# Nanobody design review: addiction module toxin RelE

The target is the addiction module toxin RelE from the Microgenomates group.

Target sequence: MFRISISPEAKSQLKSIKKRHQNAIKIVIDDLKENPYLGKPLGRELTGKYSYRVGIYRIIYKINKKDKTVQILTAGHRSSVYN

Starting nanobody, numbered sequentially along the chain: DVQLVESGGGLVQAGGSLRLSCAASGFTSSPAIMYWGRQAPGKGREWVSGISSNGGSTAYASSVKGRFTISRDNAKNTLYLQMNNLKPEDTALYYCVKLGPRSPSYMDLNNPYDYWGQGTQVTVSS

This is the structural model for those sequences.
């Protein structure tokens, strides 16, 4: 089972979201612990990162296989997460 | 390959309770994220409540929070929705959804890669 690491940016983004949506994102994060490859792999300048959509929001993360850690990088409105 | 069968719907008086079940079976019966949706006559689909694969995390639409409780029993491959203090506005066809193995999207009420039940009718009268 993978550990979860949440960046300061992602923590801040989650705090700005209504609680219902925070809880929905937590559901996905819990499943990433068991299978971090559930998200869509990203390309170009985001190669090595993954994306998972949760309603109007999106989680961007990396997988550190050596440390068995899923690193949540951003978690916000999908129109702003790819900036 | 995955079959979802909902049960427990029916006619109930306002203020009453119902417990919905969704039995999952099929070739790939591994746990996955599951959720309940509903659709009232002439209305669009509404996401109601979701639960993580191991049951450790849950979420609710604001319209049902505090009245509905989602749970699962992975040994029985069954998803539940306990509905208390029912209101006429809760009248709808209730259906369960199990995310497919390569579905990178949650709360997408139109995702064809997920497994969908046919639904069970809940009718709440005054």
């Amino acid at each position: 089972m993978f550990r979860i690491s949440i960046s300061p940016e992602a923590k801040s983004q989650l705090k700005s979201i209504k609680k219902r949506h925070q809880n929905a994102i937590k559901i996905v994060i819990d499943d990433l612990k068991e299978n971090p490859y559930l998200g869509k792999p990203l390309g170009r300048e985001l190669t090595g990162k993954y994306s998972y959509r949760v309603g109007i929001y999106r989680i961007i993360y990396k997988i550190n296989k050596k440390d068995k850690t899923v690193q949540i990088l951003t978690a916000g409105h999908r129109s702003s997460v790819y900036n | 390959d995955v079959q979802l069968v909902e049960s427990g719907g029916g006619l109930v008086q306002a203020g009453g309770s119902l417990r919905l079940s969704c039995a999952a079976s099929g070739f790939t019966s591994s746990p996955a994220i599951m959720y309940w949706g509903r659709q009232a006559p002439g209305k669009g689909r509404e996401w109601v409540s979701g639960i993580s694969s191991n049951g450790g995390s849950t979420a609710y639409a604001s319209s049902v929070k505090g009245r509905f409780t989602i749970s699962r029993d992975n040994a029985k491959n069954t998803l539940y929705l306990q509905m208390n203090n029912l209101k006429p506005e809760d009248t709808a066809l209730y259906y369960c959804v199990k995310l497919g193995p390569r579905s990178p999207s949650y709360m997408d009420l139109n995702n064809p890669y997920d497994y969908w039940g046919q639904g069970t009718q809940v009718t709440v009268s005054s």

Nothing here is measured in a lab: every structure and outcome is a computed prediction.

## CDR3 and the helix-facing loops

The first design makes the replacement p.Pro104Gly in CDR3, where the proline rests against target Gly39 and shares a backbone hydrogen bond with target Arg53. This is likely an improvement in predicted binding. Glycine keeps the bond but gives up the packing, which suggests that the proline ring constrains the loop unhelpfully. This design becomes the parent, the best so far and the basis for further replacements.

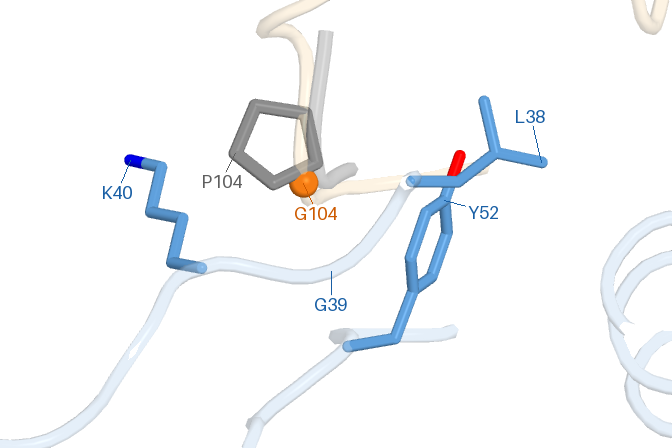
The p.Pro104Gly site beside target Leu38, Gly39, Lys40 and Tyr52, with the old side chain in gray, the new in orange and target residues in blue. The close-ups each come from a single predicted structure, whose polar contacts are dashed; the discussion ignores those that don't recur across predictions.

In CDR2, p.Ala59Pro replaces an alanine lying against target Asn23 and Ala24. The predicted effect on binding is unfavorable, and the parent stays. Proline meets target Asn23 and Ile27 in a shifted pose. Binder Ser52 trades target Ile27 for Asp30, while binder Ser57 and Gly104 lose their hydrogen bonds to the target. Proline's rigid backbone may disturb how the whole binder sits.

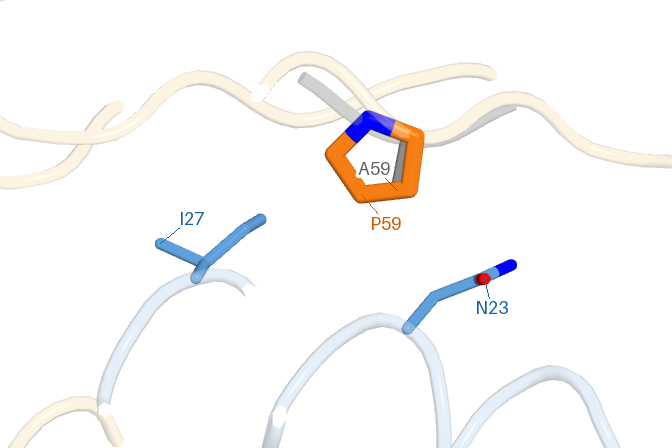
The p.Ala59Pro site near target Asn23 and Ile27, with the old binder overlaid on the new pose.

The next design combines p.Ile33Phe, p.Gly104Ala and p.Ser105Leu. In CDR1, Ile33 sits against target Ile27, Val28 and Asp31; in CDR3, Gly104 bonds to the backbone of target Arg53, and Ser105 grazes target Tyr52 and Arg53. As modeled, the combination appears to impair binding severely, and it is dropped. No reliable pose emerges, so new contacts cannot be read. Phenylalanine might crowd the target helix, but no single replacement can be blamed.

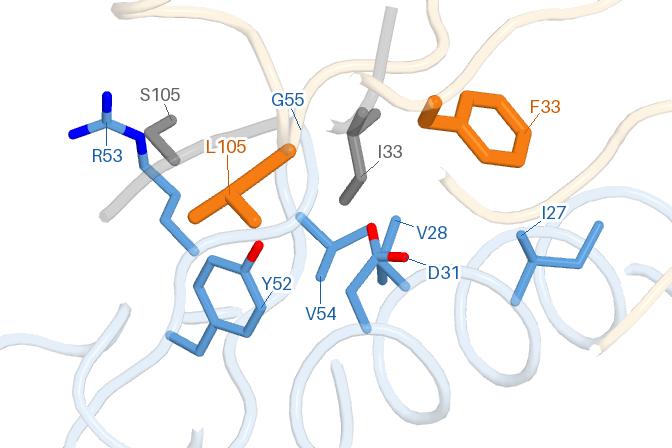
The p.Ile33Phe and p.Ser105Leu sites with target Ile27, Val28, Asp31, Tyr52 and Arg53.

The replacement p.Asn54Ser shortens a CDR2 residue that only brushes target Glu34. In this binder, it is not expected to alter binding appreciably, and the parent is kept. Serine finds no lasting contact, consistent with a peripheral position that contributes little.

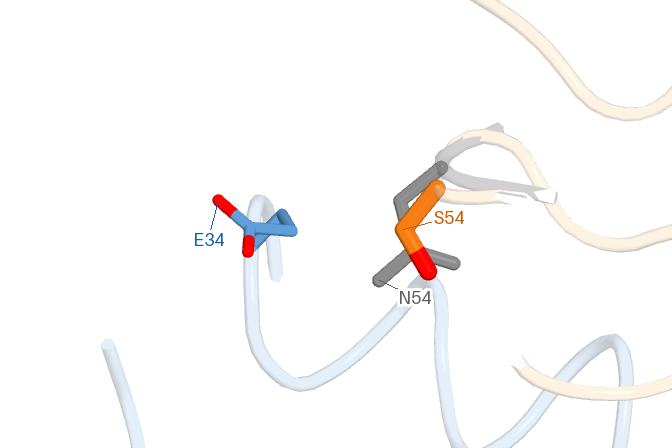
The p.Asn54Ser site near target Glu34.

Also in CDR2, p.Gly50Leu adds a side chain where glycine lies just within reach of target Ile27. This variant is predicted to bind far less tightly than the parent and is set aside. The binder cannot be placed on the target with confidence. Leucine would suit a hydrophobic neighbor chemically, so lack of room is a plausible cause.

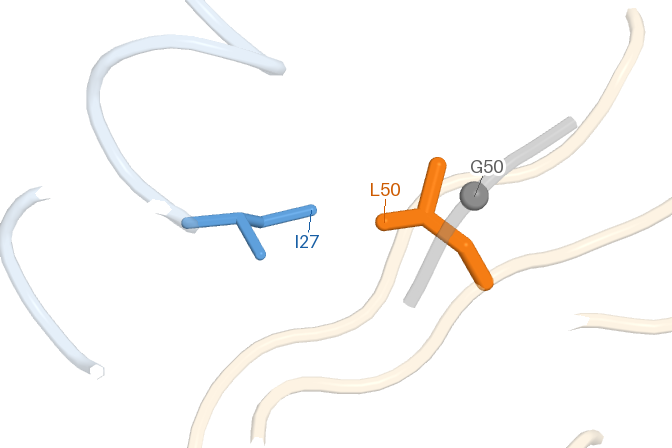
The p.Gly50Leu site beside target Ile27.

## Around CDR3 and the target strand

Another design joins p.Ser53Ala, p.Leu99Phe and p.Ser105Thr. Ser53 in CDR2 hydrogen-bonds to target Asp31 through both backbone and side chain. In CDR3, Leu99 skims target Tyr52, and Ser105 skims target Tyr52 and Arg53. Together, the replacements render the binder far less potent in predicted binding, and none is kept. There is no dependable pose to inspect. Alanine necessarily removes the hydrogen-bonding hydroxyl, but its share of the loss is unknown.

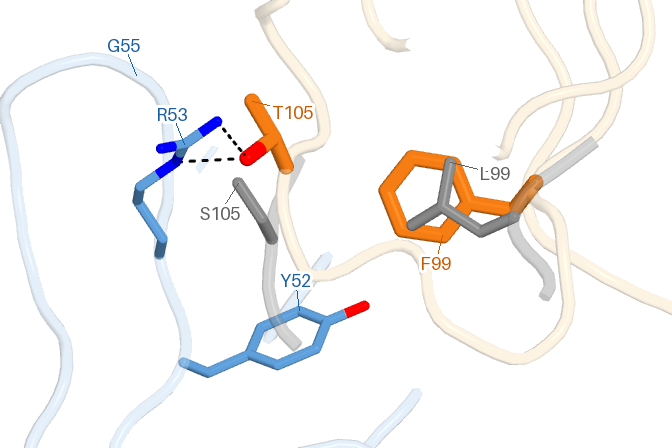
The p.Ser105Thr and p.Leu99Phe sites with target Tyr52, Arg53 and Gly55.

With p.Arg102Tyr, an aromatic ring replaces a charged CDR3 side chain that has no stable target contact. For predicted binding this is likely a wash, so the parent stands. Tyrosine finds no partner either, which probably explains the indifference, although binder Ala59 slips away from target Ala24.

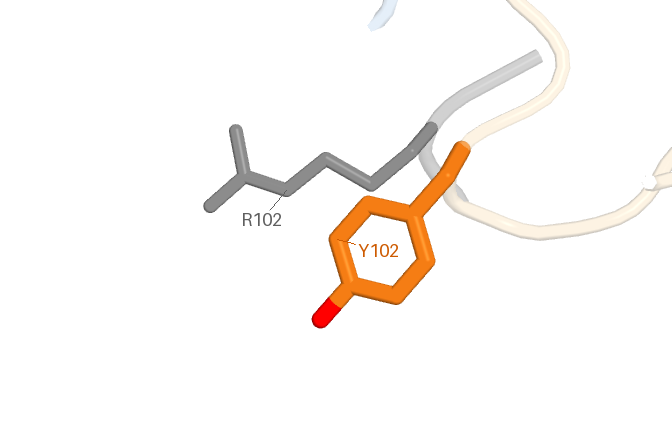
The p.Arg102Tyr site, with no target residue close enough to draw.

Next, p.Leu99Phe is made alone, enlarging the CDR3 residue that skims target Tyr52. Its computed effect on binding is strongly unfavorable, and leucine stays. Phenylalanine does pack against target Tyr52, but other contacts rearrange: binder Ser52 and Tyr106 both lose target Ile27, while binder Ala59 gains it. The ring may lever the binder out of its better fit on the helix. This replacement could by itself account for the earlier combined setback.

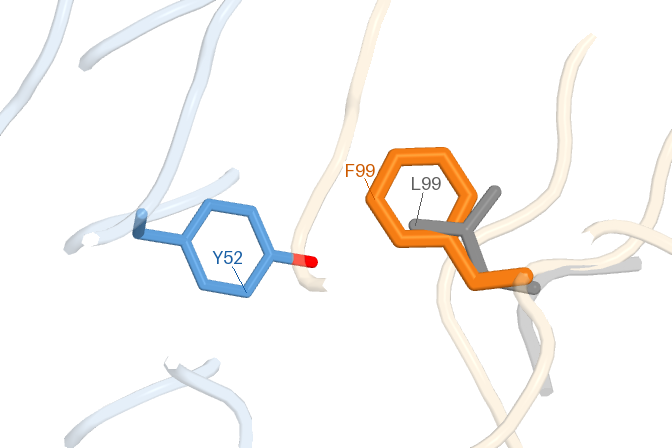
The p.Leu99Phe site beside target Tyr52.

The following design carries p.Asn54Ser, p.Ser105Gln and p.Tyr106Phe. Binder Asn54 lightly touches target Glu34, as binder Ser105 does target Tyr52 and Arg53. Binder Tyr106 nestles against target Ala24, Ile27 and Val28, its backbone hydrogen-bonded to those of target Arg53 and Gly55. What is modeled here appears to enhance binding, and the design becomes the parent with all its replacements.

Binder Phe106 retains tyrosine's contacts, Gln105 lies along target Arg53, and Ser54 grazes target Asp31. Binder Met107 gains packing with target His21, Ala24 and Val54. Losing the ring hydroxyl may suit the nonpolar patch, and glutamine's reach may help along the strand. Since p.Asn54Ser alone makes little difference, the CDR3 replacements are the likelier contributors, though neither is isolated.

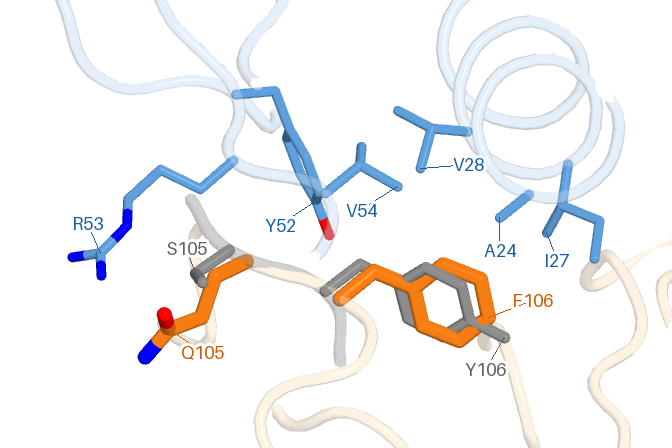
The p.Tyr106Phe and p.Ser105Gln sites with target Ala24, Ile27, Val28, Tyr52, Arg53 and Val54.

## The target helix and its hydrophobic patch

In CDR2, p.Ser57Leu replaces a serine that leans on target Lys26 and Ile27 and hydrogen-bonds to target Asp30. In this binder, it leaves predicted binding about the same and is not adopted. Leucine packs against those same residues without the bond, and binder Met107 reaches target Arg20. Added packing may offset the lost polar interaction.

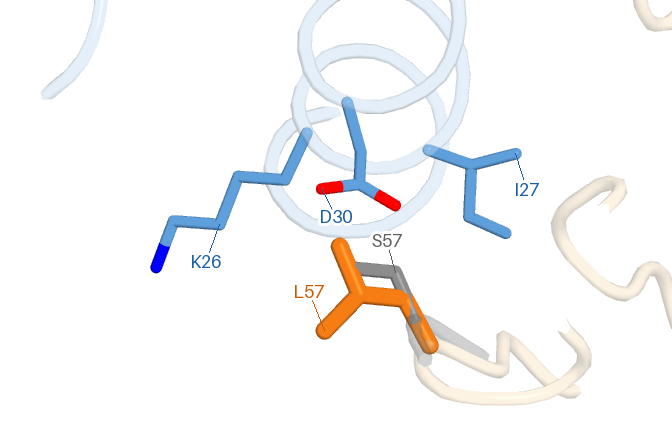
The p.Ser57Leu site with target Lys26, Ile27 and Asp30.

A further design groups p.Ser53Arg, p.Ser57Ile and p.Phe106Val. In the parent, Ser53 bonds to target Asp31, Ser57 contacts target Lys26, Ile27 and Asp30, and Phe106 links the target's hydrophobic patch to its strand. The variant is predicted to bind much less tightly than the parent and is discarded.

In a shifted pose, binder Arg53 forms a salt bridge with target Asp31 and a hydrogen bond with target Tyr52, while binder Ile57 packs without bonding to target Asp30. Binder Val106 touches only target Val54 and Gly55, losing the helix contacts and its backbone bonds. Valine may be too short for this site, although the replacements cannot be judged separately. A new salt bridge evidently does not guarantee a better design.

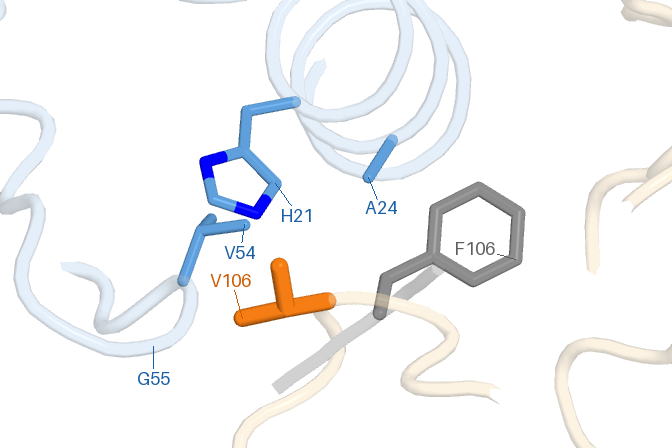
The p.Phe106Val site with target His21, Ala24, Val54 and Gly55, with the old binder overlaid on the new pose.

On its own, p.Phe106Trp enlarges the residue that covers target Ala24, Ile27 and Val28 and pairs with the backbone at target Arg53 and Gly55. It renders the binder far less potent in computed binding, so phenylalanine remains. Tryptophan exchanges target Val28 for Val54 and loses the bond to target Arg53. The larger ring probably cannot settle in without pulling CDR3 out of line with the strand.

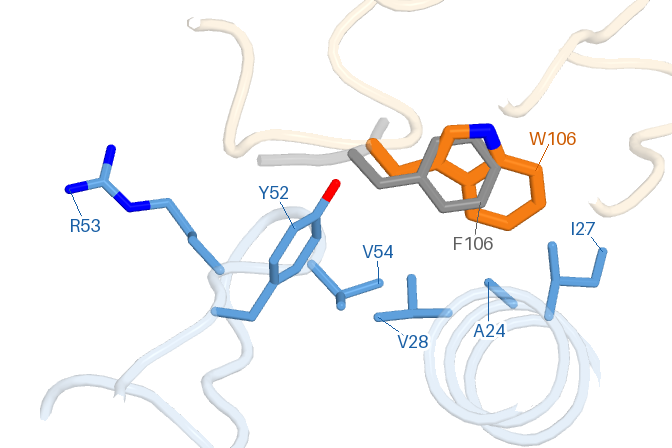
The p.Phe106Trp site with target Ala24, Ile27, Val28, Tyr52, Arg53 and Val54.

## Along CDR2 and CDR3

Now p.Gly104Ala is made alone, in a parent whose Gly104 only brushes target Leu38, Tyr52 and Arg53. It is likely an improvement in predicted binding, and this design becomes the parent. Alanine restores both the packing against target Gly39 and the backbone bond to target Arg53. Its methyl group may supply contact and steadiness that glycine lacks, without proline's constraints.

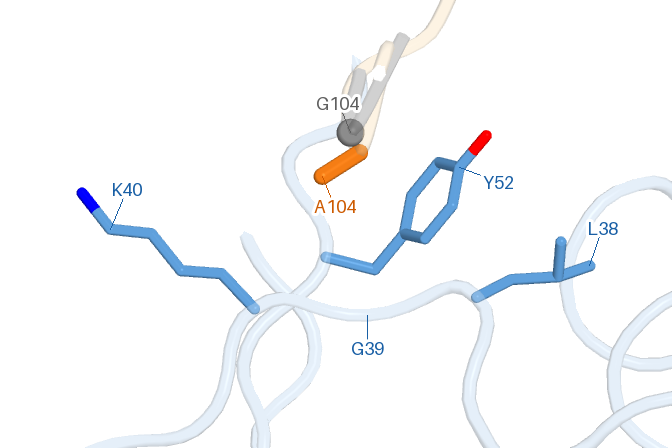
The p.Gly104Ala site with target Leu38, Gly39, Lys40 and Tyr52.

In CDR2, p.Gly56Ser adds a small polar side chain where glycine makes marginal contact with target Asp30. The prediction is essentially no effect on binding, and glycine is retained. Serine does hydrogen-bond to that aspartate, but the bond may merely replace one made with water.

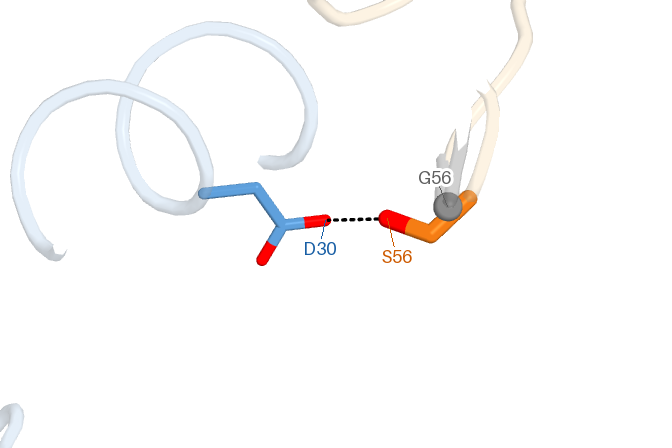
The p.Gly56Ser site beside target Asp30.

The replacement p.Gly50Ile puts a branched side chain on the CDR2 glycine that grazes target Ile27. In the model it appears to impair binding greatly, and the parent holds. Isoleucine packs against target Ile27, but binder Ser52 and Ser57 lose that residue, and the latter also loses target Lys26. Together with the leucine result, this suggests that bulk here props CDR2 away from the helix.

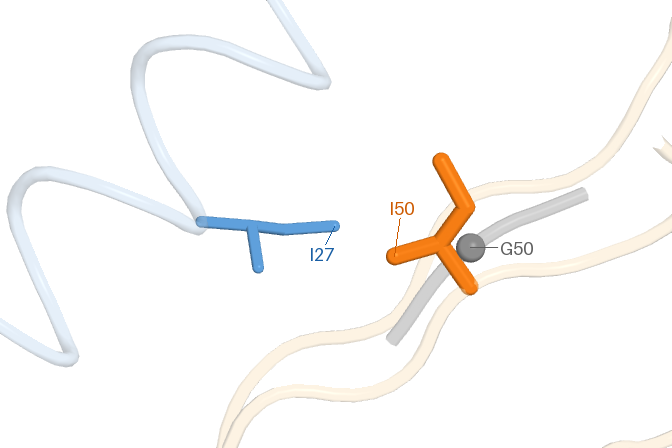
The p.Gly50Ile site beside target Ile27.

With p.Gly100Asp, a negative charge enters CDR3 at a position lacking persistent target contact. In this binder, it is not predicted to alter binding much and is not carried forward. Aspartate also stays clear of the target, probably explaining the tolerance. Elsewhere, binder Ser52 and Ser57 gain contact with target Asp30, and Ser57 loses target Lys26.

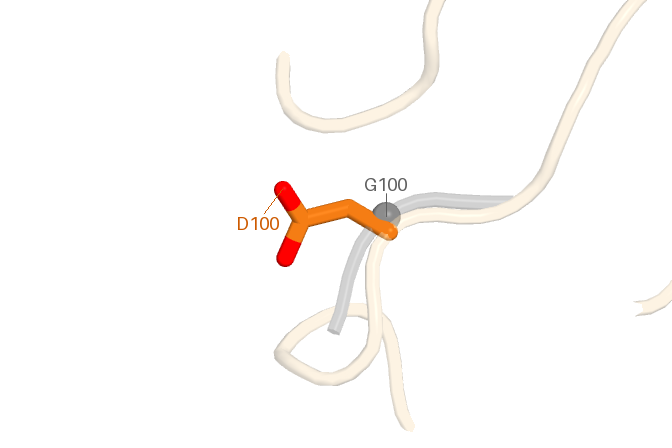
The p.Gly100Asp site, with no target residue near enough to show.

The replacement p.Phe106Leu removes the aromatic ring resting on target Ala24, Ile27 and Val28. This variant is expected to bind about as tightly as the parent, which is retained. Leucine preserves that packing and the backbone bonds to target Arg53 and Gly55, although binder Trp47 loses target Arg20, and target Ala24 passes from binder Met107 to Ala59. Hydrophobic fit seems to matter more here than aromaticity.

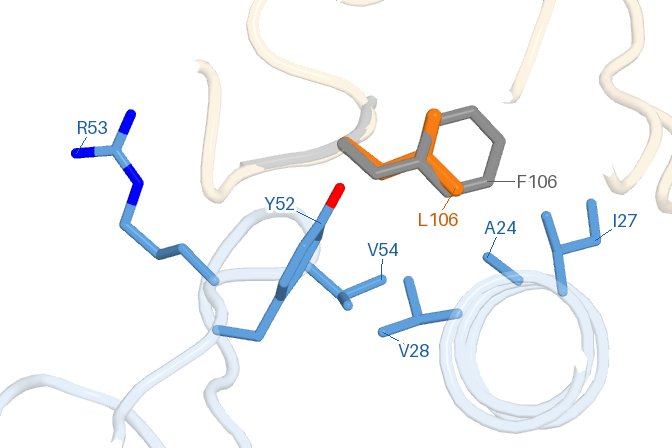
The p.Phe106Leu site with target Ala24, Ile27, Val28, Tyr52, Arg53 and Val54.

## The whole interface

The best design carries p.Asn54Ser, p.Pro104Ala, p.Ser105Gln and p.Tyr106Phe. Its interface is confidently modeled, and its predicted binding is far better than that of the starting nanobody.

Final sequence: DVQLVESGGGLVQAGGSLRLSCAASGFTSSPAIMYWGRQAPGKGREWVSGISSSGGSTAYASSVKGRFTISRDNAKNTLYLQMNNLKPEDTALYYCVKLGPRSAQFMDLNNPYDYWGQGTQVTVSS

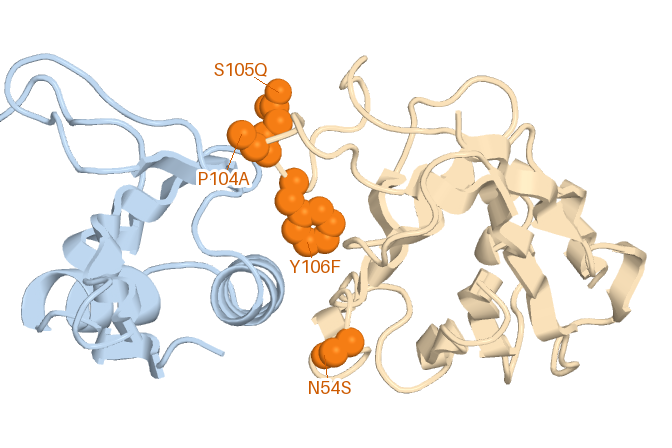
The final complex, with the target in pale blue, the binder in pale orange and side chains that differ from the start as orange spheres.

The predictions favor a binder that covers the target helix around Ala24, Ile27 and Val28 while pairing with the target backbone at Arg53 and Gly55. Binder position 106 does both and suits phenylalanine or leucine; tryptophan is disfavored, and valine is suspect. Alanine is preferred at binder position 104. Binder Gln105 packs along target Arg53, binder Ile33 and Met107 supply hydrophobic packing, and binder Ser53 hydrogen-bonds to target Asp31, though none of these is tested alone.

The predictions also favor keeping the binder's Gly50, Ala59 and Leu99, avoiding bulk at 50, proline at 59 and phenylalanine at 99. Binder positions 54, 56, 57, 100 and 102 tolerate the single replacements tried but gain nothing from them. Added contacts are best avoided when they cost the existing fit against the helix and strand.